User: A tryptophan sits in a helix, beside a glutamate and a tyrosine, at this site on a conserved domain protein from delta proteobacterium NaphS2. What does a 64-residue minibinder need in order to fit there?

Target: MKDAYQALREHLDCLPAGFPATESGVEIRILKRLFTPEEATLAVHLRPKLEQVGIIAERAGMTEQEMSPLLQEMTRKGLIFSIETEQRPPVYMASQFVVGIWEYHVNDLDEEFVKDMQEYCQYWKGGF

Starting binder: QNKILKELKDFYEFQKEFLKEIAKEPDITKKTIRKTYRKVKKKAPGVSGPFAEAFLKEFLKALQ

Modelled complex:
């Protein structure tokens, strides 16, 4: 069985911006800093499509009661995108690592995270 | 490197403001997404044009 962080890496890699693996595994270290194991397991069920909690929960085999607070916390942490309107339930979508997750954490840097991000950015050919 | 961090911080603020503004719309459609994008982009003239356009494209696709 593939561990949750490897599955998350592959999930993010399927999004248009990509998230390639490295020989050193620095990409897995970065994910472990950003996602709890529970969040990593849940995140692979989001798509680059605005979806209500019921659709995501059914895909994940979870109840809406179980999933809603996790999605709310992941939104607060900048791990996924959410839109709440006054007249409709919240919708959620997967957030790409670049043009999404990375930008949310630029204000919470520590020395070790910066080193890992710098290492990974040298590997990343696309860029912004 | 400090230049790229500044661009990312400006883009982070743009994204945050966009999500806040789109949440006020009664409907999330391609039209309201584009309207909100122009409104927020105008308030954030320093944000990277390519980053902002990539973000817009991803949100327009997310409706499908």
């Amino acid at each position: 069985m593939k561990d949750a962080y490897q599955a998350l890496r592959e999930h993010l890699d399927c999004l248009p911006a990509g998230f390639p693996a490295t020989e050193s595994g620095v990409e897995i270290r970065i994910l472990k800093r950003l996602f709890t194991p529970e969040e990593a397991t849940l995140a692979v069920h989001l798509r680059p499509k605005l979806e209500q909690v019921g659709i995501i929960a059914e895909r994940a085999g979870m109840t809406e009661q179980e999933m809603s607070p996790l999605l709310q916390e992941m939104t607060r942490k900048g791990l996924i995108f959410s839109i709440e309107t006054e007249q409709r339930p919240p919708v959620y979508m997967a957030s790409q690592f670049v043009v999404g997750i990375w930008e949310y954490h630029v204000n919470d840097l520590d020395e070790e995270f910066v080193k890992d991000m710098q290492e990974y950015c040298q590997y990343w050919k696309g860029g912004f | 490197q400090n230049k790229i961090l500044k661009e990312l911080k400006d883009f982070y603020e743009f994204q945050k403001e966009f999500l806040k503004e789109i949440a006020k719309e009664p409907d999330i459609t391609k039209k309201t997404i584009r309207k909100t994008y122009r409104k927020v982009k105008k308030k954030a003239p320093g944000v990277s044009g390519p980053f902002a356009e990539a973000f817009l494209k991803e949100f327009l696709k997310a409706l499908q």

Advisor: We can follow variants of the binder, comparing each with the parent sequence, meaning the best design so far. All structures and all shifts in binding come from computation, and no measurement confirms them.

User: What does F51V do, in the binder's third helix?

Advisor: The starting design has no reliable placement on the target, so F51 has no known partners. The change is predicted to weaken binding and is dropped. The variant's placement is also uncertain, leaving the cause open.

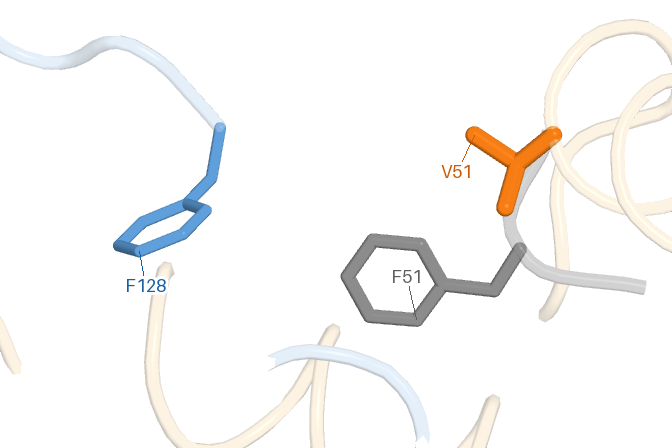
F51V near target F128, with the old side chain gray, the new one orange and target residues blue. Each close-up shows one of several predicted models, with close polar atoms joined by dashes; the discussion ignores those that don't recur across predictions.

User: And A54M, in the same helix?

Advisor: The contacts of A54 are likewise unknown. This variant is predicted to strengthen binding and becomes the parent sequence. M54 rests against target V99, suggesting that its long, nonpolar side chain reaches a surface that alanine cannot.

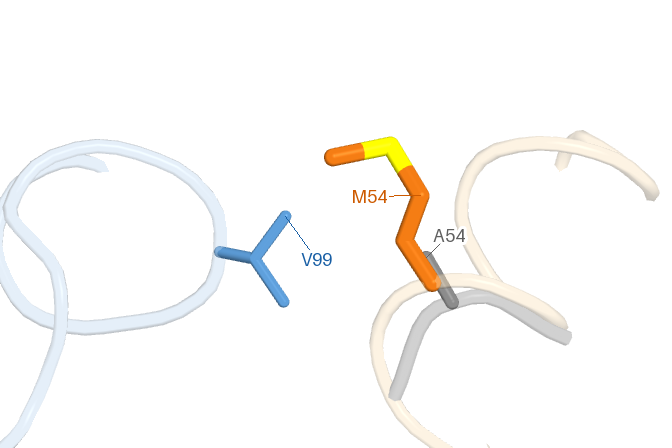
A54M with target V99.

User: What about D27G, in a binder loop?

Advisor: D27 only grazes target R88. Glycine is predicted to diminish binding, so aspartate stays. G27 still grazes R88, and binder Q15 gains contact and a hydrogen bond with target E103. Those contacts don't explain the loss, though glycine may loosen the loop.

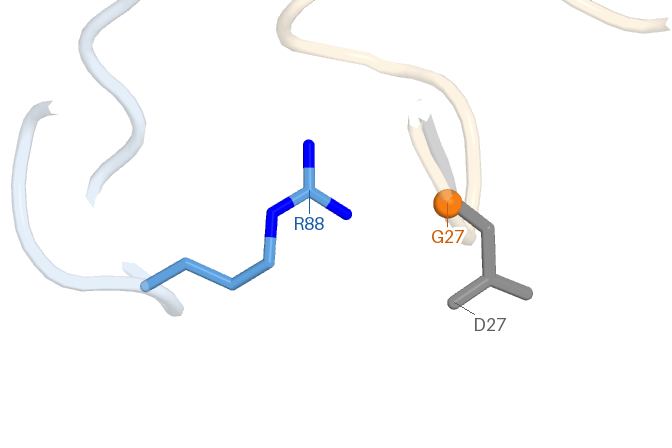
D27G with target R88.

User: How does F11Y+A23T fare, in the first helix?

Advisor: F11 lies against target V99 and E103, while A23 brushes target I83, E84 and T85. The pair is predicted to destabilize the complex greatly and is discarded. The binder loses its defined position. A buried hydroxyl or a crowding threonine could be responsible, but neither is tested alone.

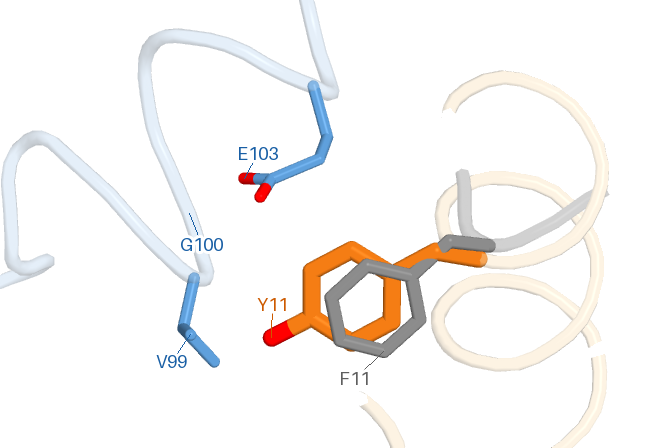
F11Y laid onto the earlier design's pose, with target V99, G100 and E103.

User: What happens with L8H+P26D?

Advisor: L8, in the first helix, nestles against target W102, the tryptophan you mention, along with E103 and V106. The backbone of loop residue P26 hydrogen-bonds to target R88. Together the changes are predicted to weaken binding, and neither is kept. Placement becomes uncertain, perhaps because histidine is too polar or the loop needs proline's stiffness.

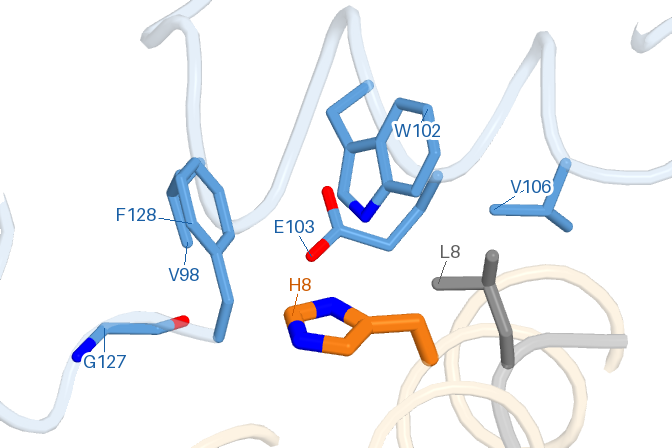
L8H with target residues including W102, E103 and V106.

User: And I4M, near the start of that helix?

Advisor: I4 has no lasting contact with the target. Methionine is predicted to boost binding and joins A54M in the parent sequence. M4 has no lasting contact either, so the interface offers no explanation.

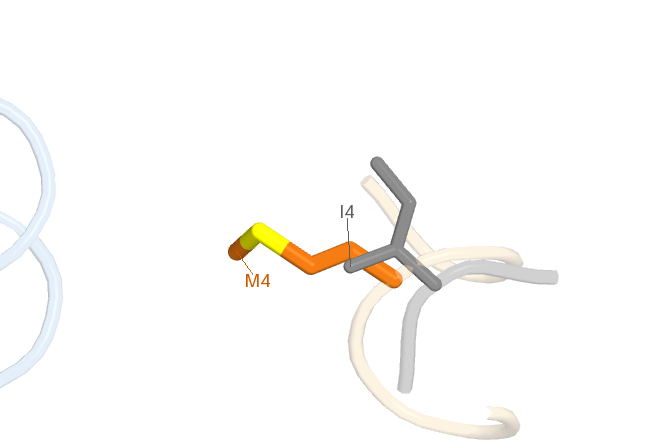
I4M, with no target residue close enough to be drawn.

User: What does D27G do in this background?

Advisor: D27 again just skims target R88. Here the change is predicted to diminish binding sharply and is set aside. G27 keeps that faint contact, so both results may reflect the loop's shape more than its contacts.

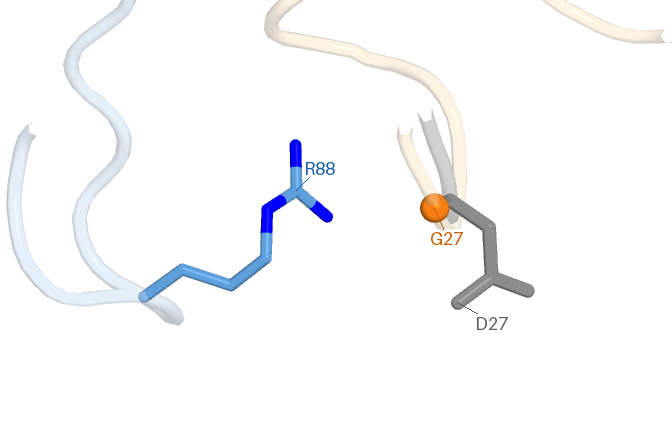
D27G beside target R88.

User: How about F55Y, in the third helix?

Advisor: F55 presses against target F81 and V99. Tyrosine is predicted to destabilize the complex severely and is not adopted. No dependable binding position remains, plausibly because the added hydroxyl lacks room or a polar partner between these hydrophobic residues.

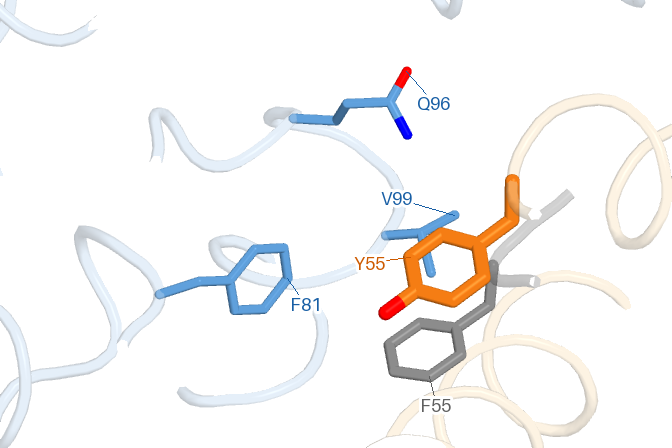
F55Y with target F81, Q96 and V99.

User: What comes of Q15K, in the first helix?

Advisor: Q15 leans on target Y104. Lysine is predicted to weaken binding greatly, so glutamine remains. The variant cannot be placed reliably. Although target E103 is nearby, this spot may suit a neutral amide better than a longer, charged side chain that is costly to bury.

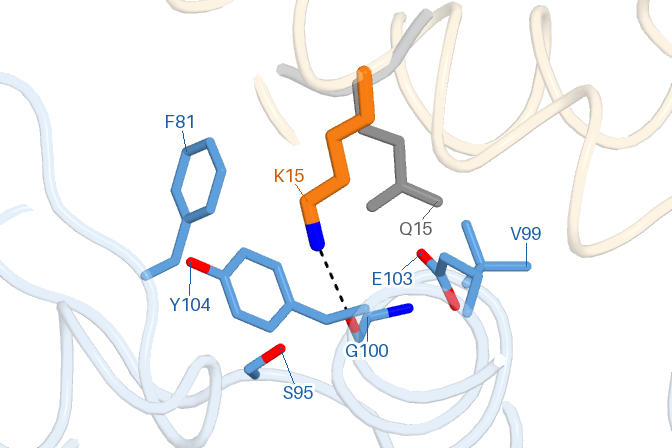
Q15K with target residues including V99, E103 and Y104.

User: And Y37V+A62G?

Advisor: Y37, in the second helix, makes no persistent target contact. A62, in the third, fits against target K49, L50 and M93 and shares a backbone hydrogen bond with L50. The variant is predicted to diminish binding heavily and is dropped. Its placement is unclear. Glycine could fray the helix end, or valine could disturb the binder's fold.

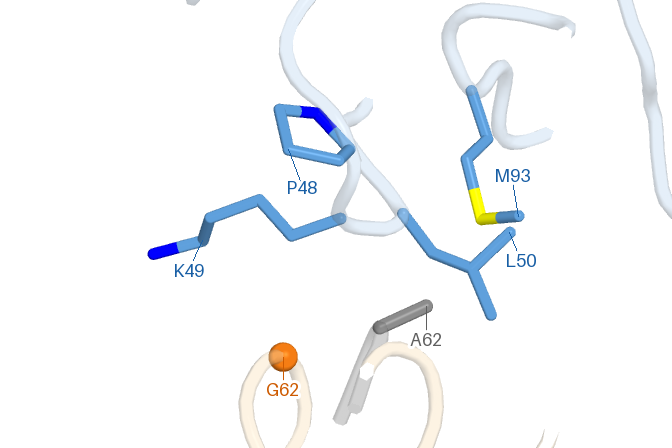
A62G with target P48, K49, L50 and M93.

User: What does F55M do?

Advisor: It replaces the ring that meets target F81 and V99. The change is predicted to weaken binding substantially, so F55 stays. M55 loses F81 and only brushes V99, although binder L5 gains contact with target V106. Taken with F55Y, this suggests a need for phenylalanine's flat, wholly nonpolar shape.

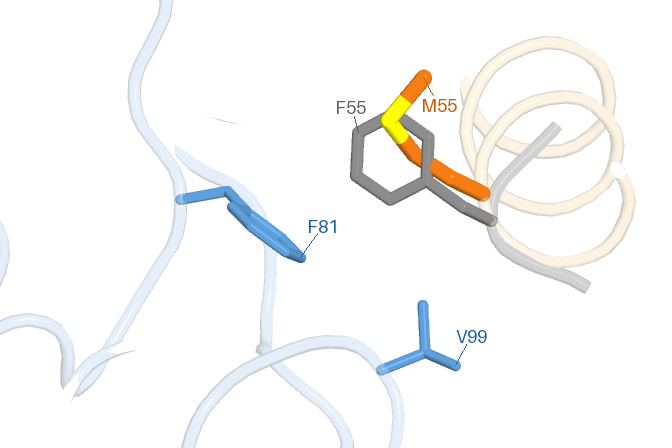
F55M with target F81 and V99.

User: And F55W+E58R, both in the third helix?

Advisor: F55 has those same partners, and E58 lies against target M93 and Q96. The combination is predicted to destabilize the complex greatly and is not retained. The binder has no settled position. An oversized tryptophan would fit the other results at position 55, but arginine may contribute.

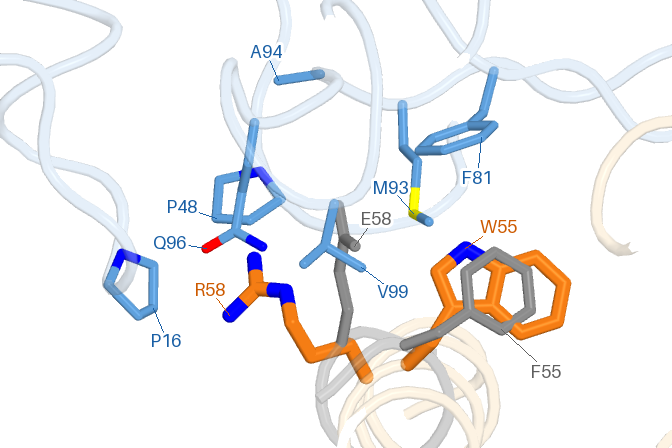
F55W+E58R with target residues including F81, M93, Q96 and V99.

User: How does L8Y+K16V turn out, in the first helix?

Advisor: L8 contacts target W102, E103 and V106, while K16 skims target Y104. This pair is predicted to diminish binding steeply and is discarded. Placement is again doubtful. Tyrosine may be too bulky or polar, and valine favors helices less than lisine-like straight chains do, but their effects cannot be separated.

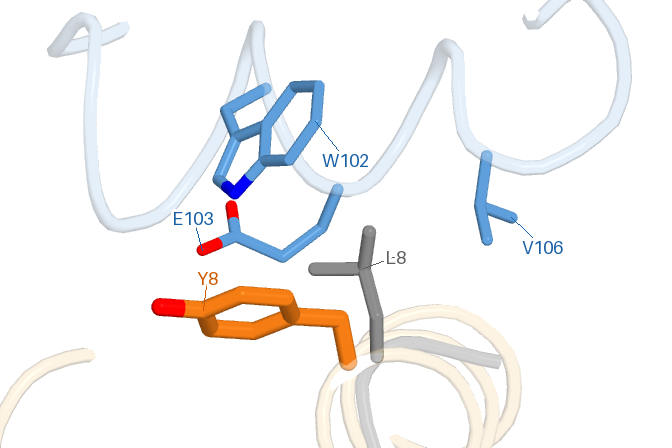
L8Y laid onto the earlier design's pose, with target W102, E103 and V106.

User: What about Q64N, at the binder's tail?

Advisor: The backbone of Q64 hydrogen-bonds to target K49. Asparagine is predicted to stabilize the complex and enters the parent sequence. N64 lacks that bond and only grazes K49, so the contacts don't account for the gain.

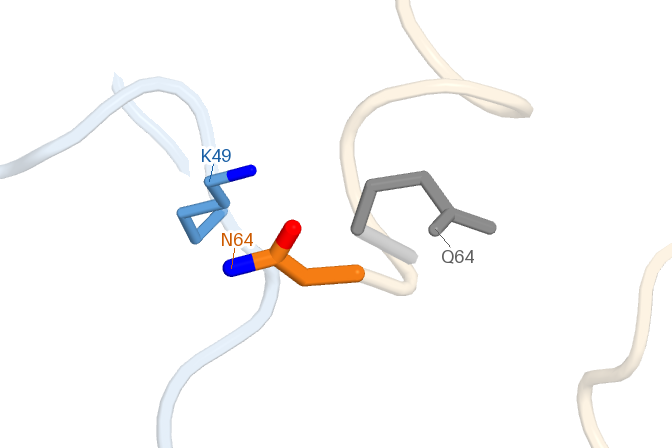
Q64N with target K49.

User: And F59V, in the third helix?

Advisor: F59 covers target F81 and M93. Valine is predicted to weaken binding drastically, so phenylalanine is kept. The binder can no longer be positioned with confidence, probably because the small side chain leaves a gap in the hydrophobic interface.

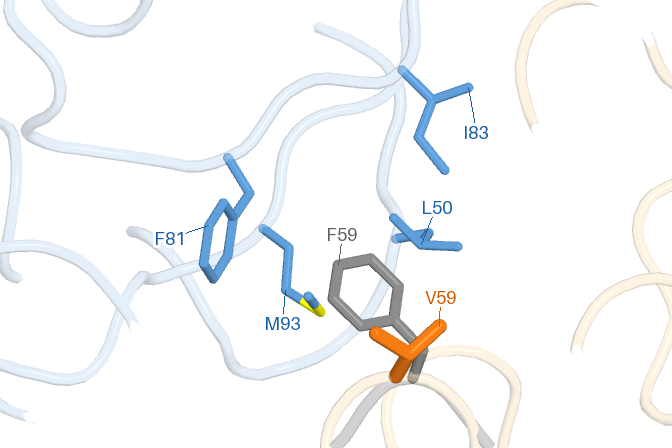
F59V laid onto the earlier design's pose, with target L50, F81, I83 and M93.

User: What happens with P50R+E58I, in that helix?

Advisor: Binder P50 has no sustained target contact, and E58 touches target M93 and Q96. The pair is predicted to boost binding, and both changes pass into the parent sequence. R50 also lacks sustained contact. I58 keeps M93 and trades Q96 for V99, while binder A62 loses touch with target K49. Isoleucine plausibly suits this nonpolar patch better than glutamate, but neither change can be credited alone.

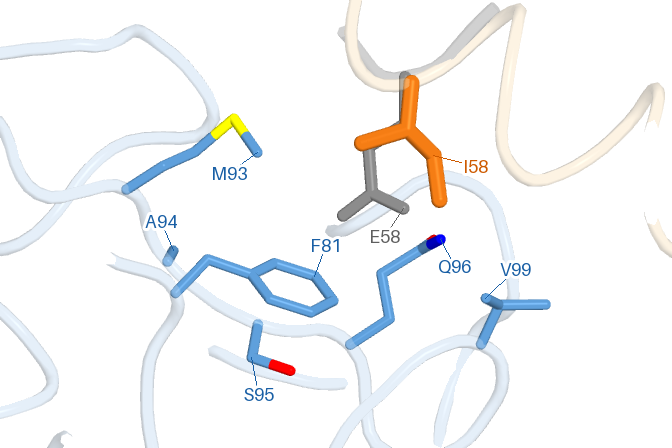
E58I with target residues including M93, Q96 and V99.

User: How about I28P, in the loop after the first helix?

Advisor: I28 rests on target I83. Proline is predicted to destabilize the complex markedly and is left out. The variant has no clear placement, perhaps because proline shortens the hydrophobic reach and constrains the backbone.

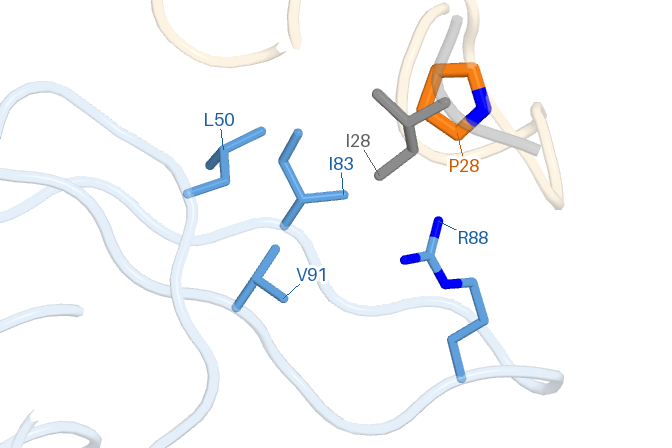
I28P with target L50, I83, R88 and V91.

User: Which design comes out best overall?

Advisor: The one carrying I4M+P50R+A54M+E58I+Q64N. It is predicted to bind far more strongly than the start, and its interface is modelled with confidence.

Final binder: QNKMLKELKDFYEFQKEFLKEIAKEPDITKKTIRKTYRKVKKKAPGVSGRFAEMFLKIFLKALN

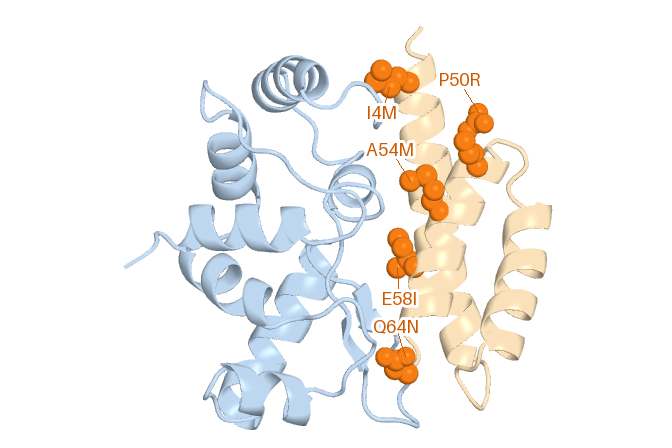
The whole final complex, with the target pale blue, the binder pale orange and side chains that differ from the start as orange spheres.

User: So what does this target want from a binder?

Advisor: The predictions favor hydrophobic cover for target F81, I83, M93 and V99. The binder's third helix supplies it through phenylalanines at 55 and 59, methionine at 54 and isoleucine at 58. Binder F11, L19, I22 and I28 extend that cover.

Along the target's stretch from W102 to V106, the favored design places L8, K9 and Y12, with a neutral Q15 that touches Y104 and hydrogen-bonds to E103. At the edges, the backbones of binder E25 and P26 bond to target R88, while those of K61 and A62 bond to target K49 and L50, respectively.

The predictions argue against replacing F55, shrinking F59, or putting lysine at 15, glycine at 27 or proline at 28. Polar rings at 8 and 11 and glycine at 62 also look unfavorable, though that evidence comes only from paired changes.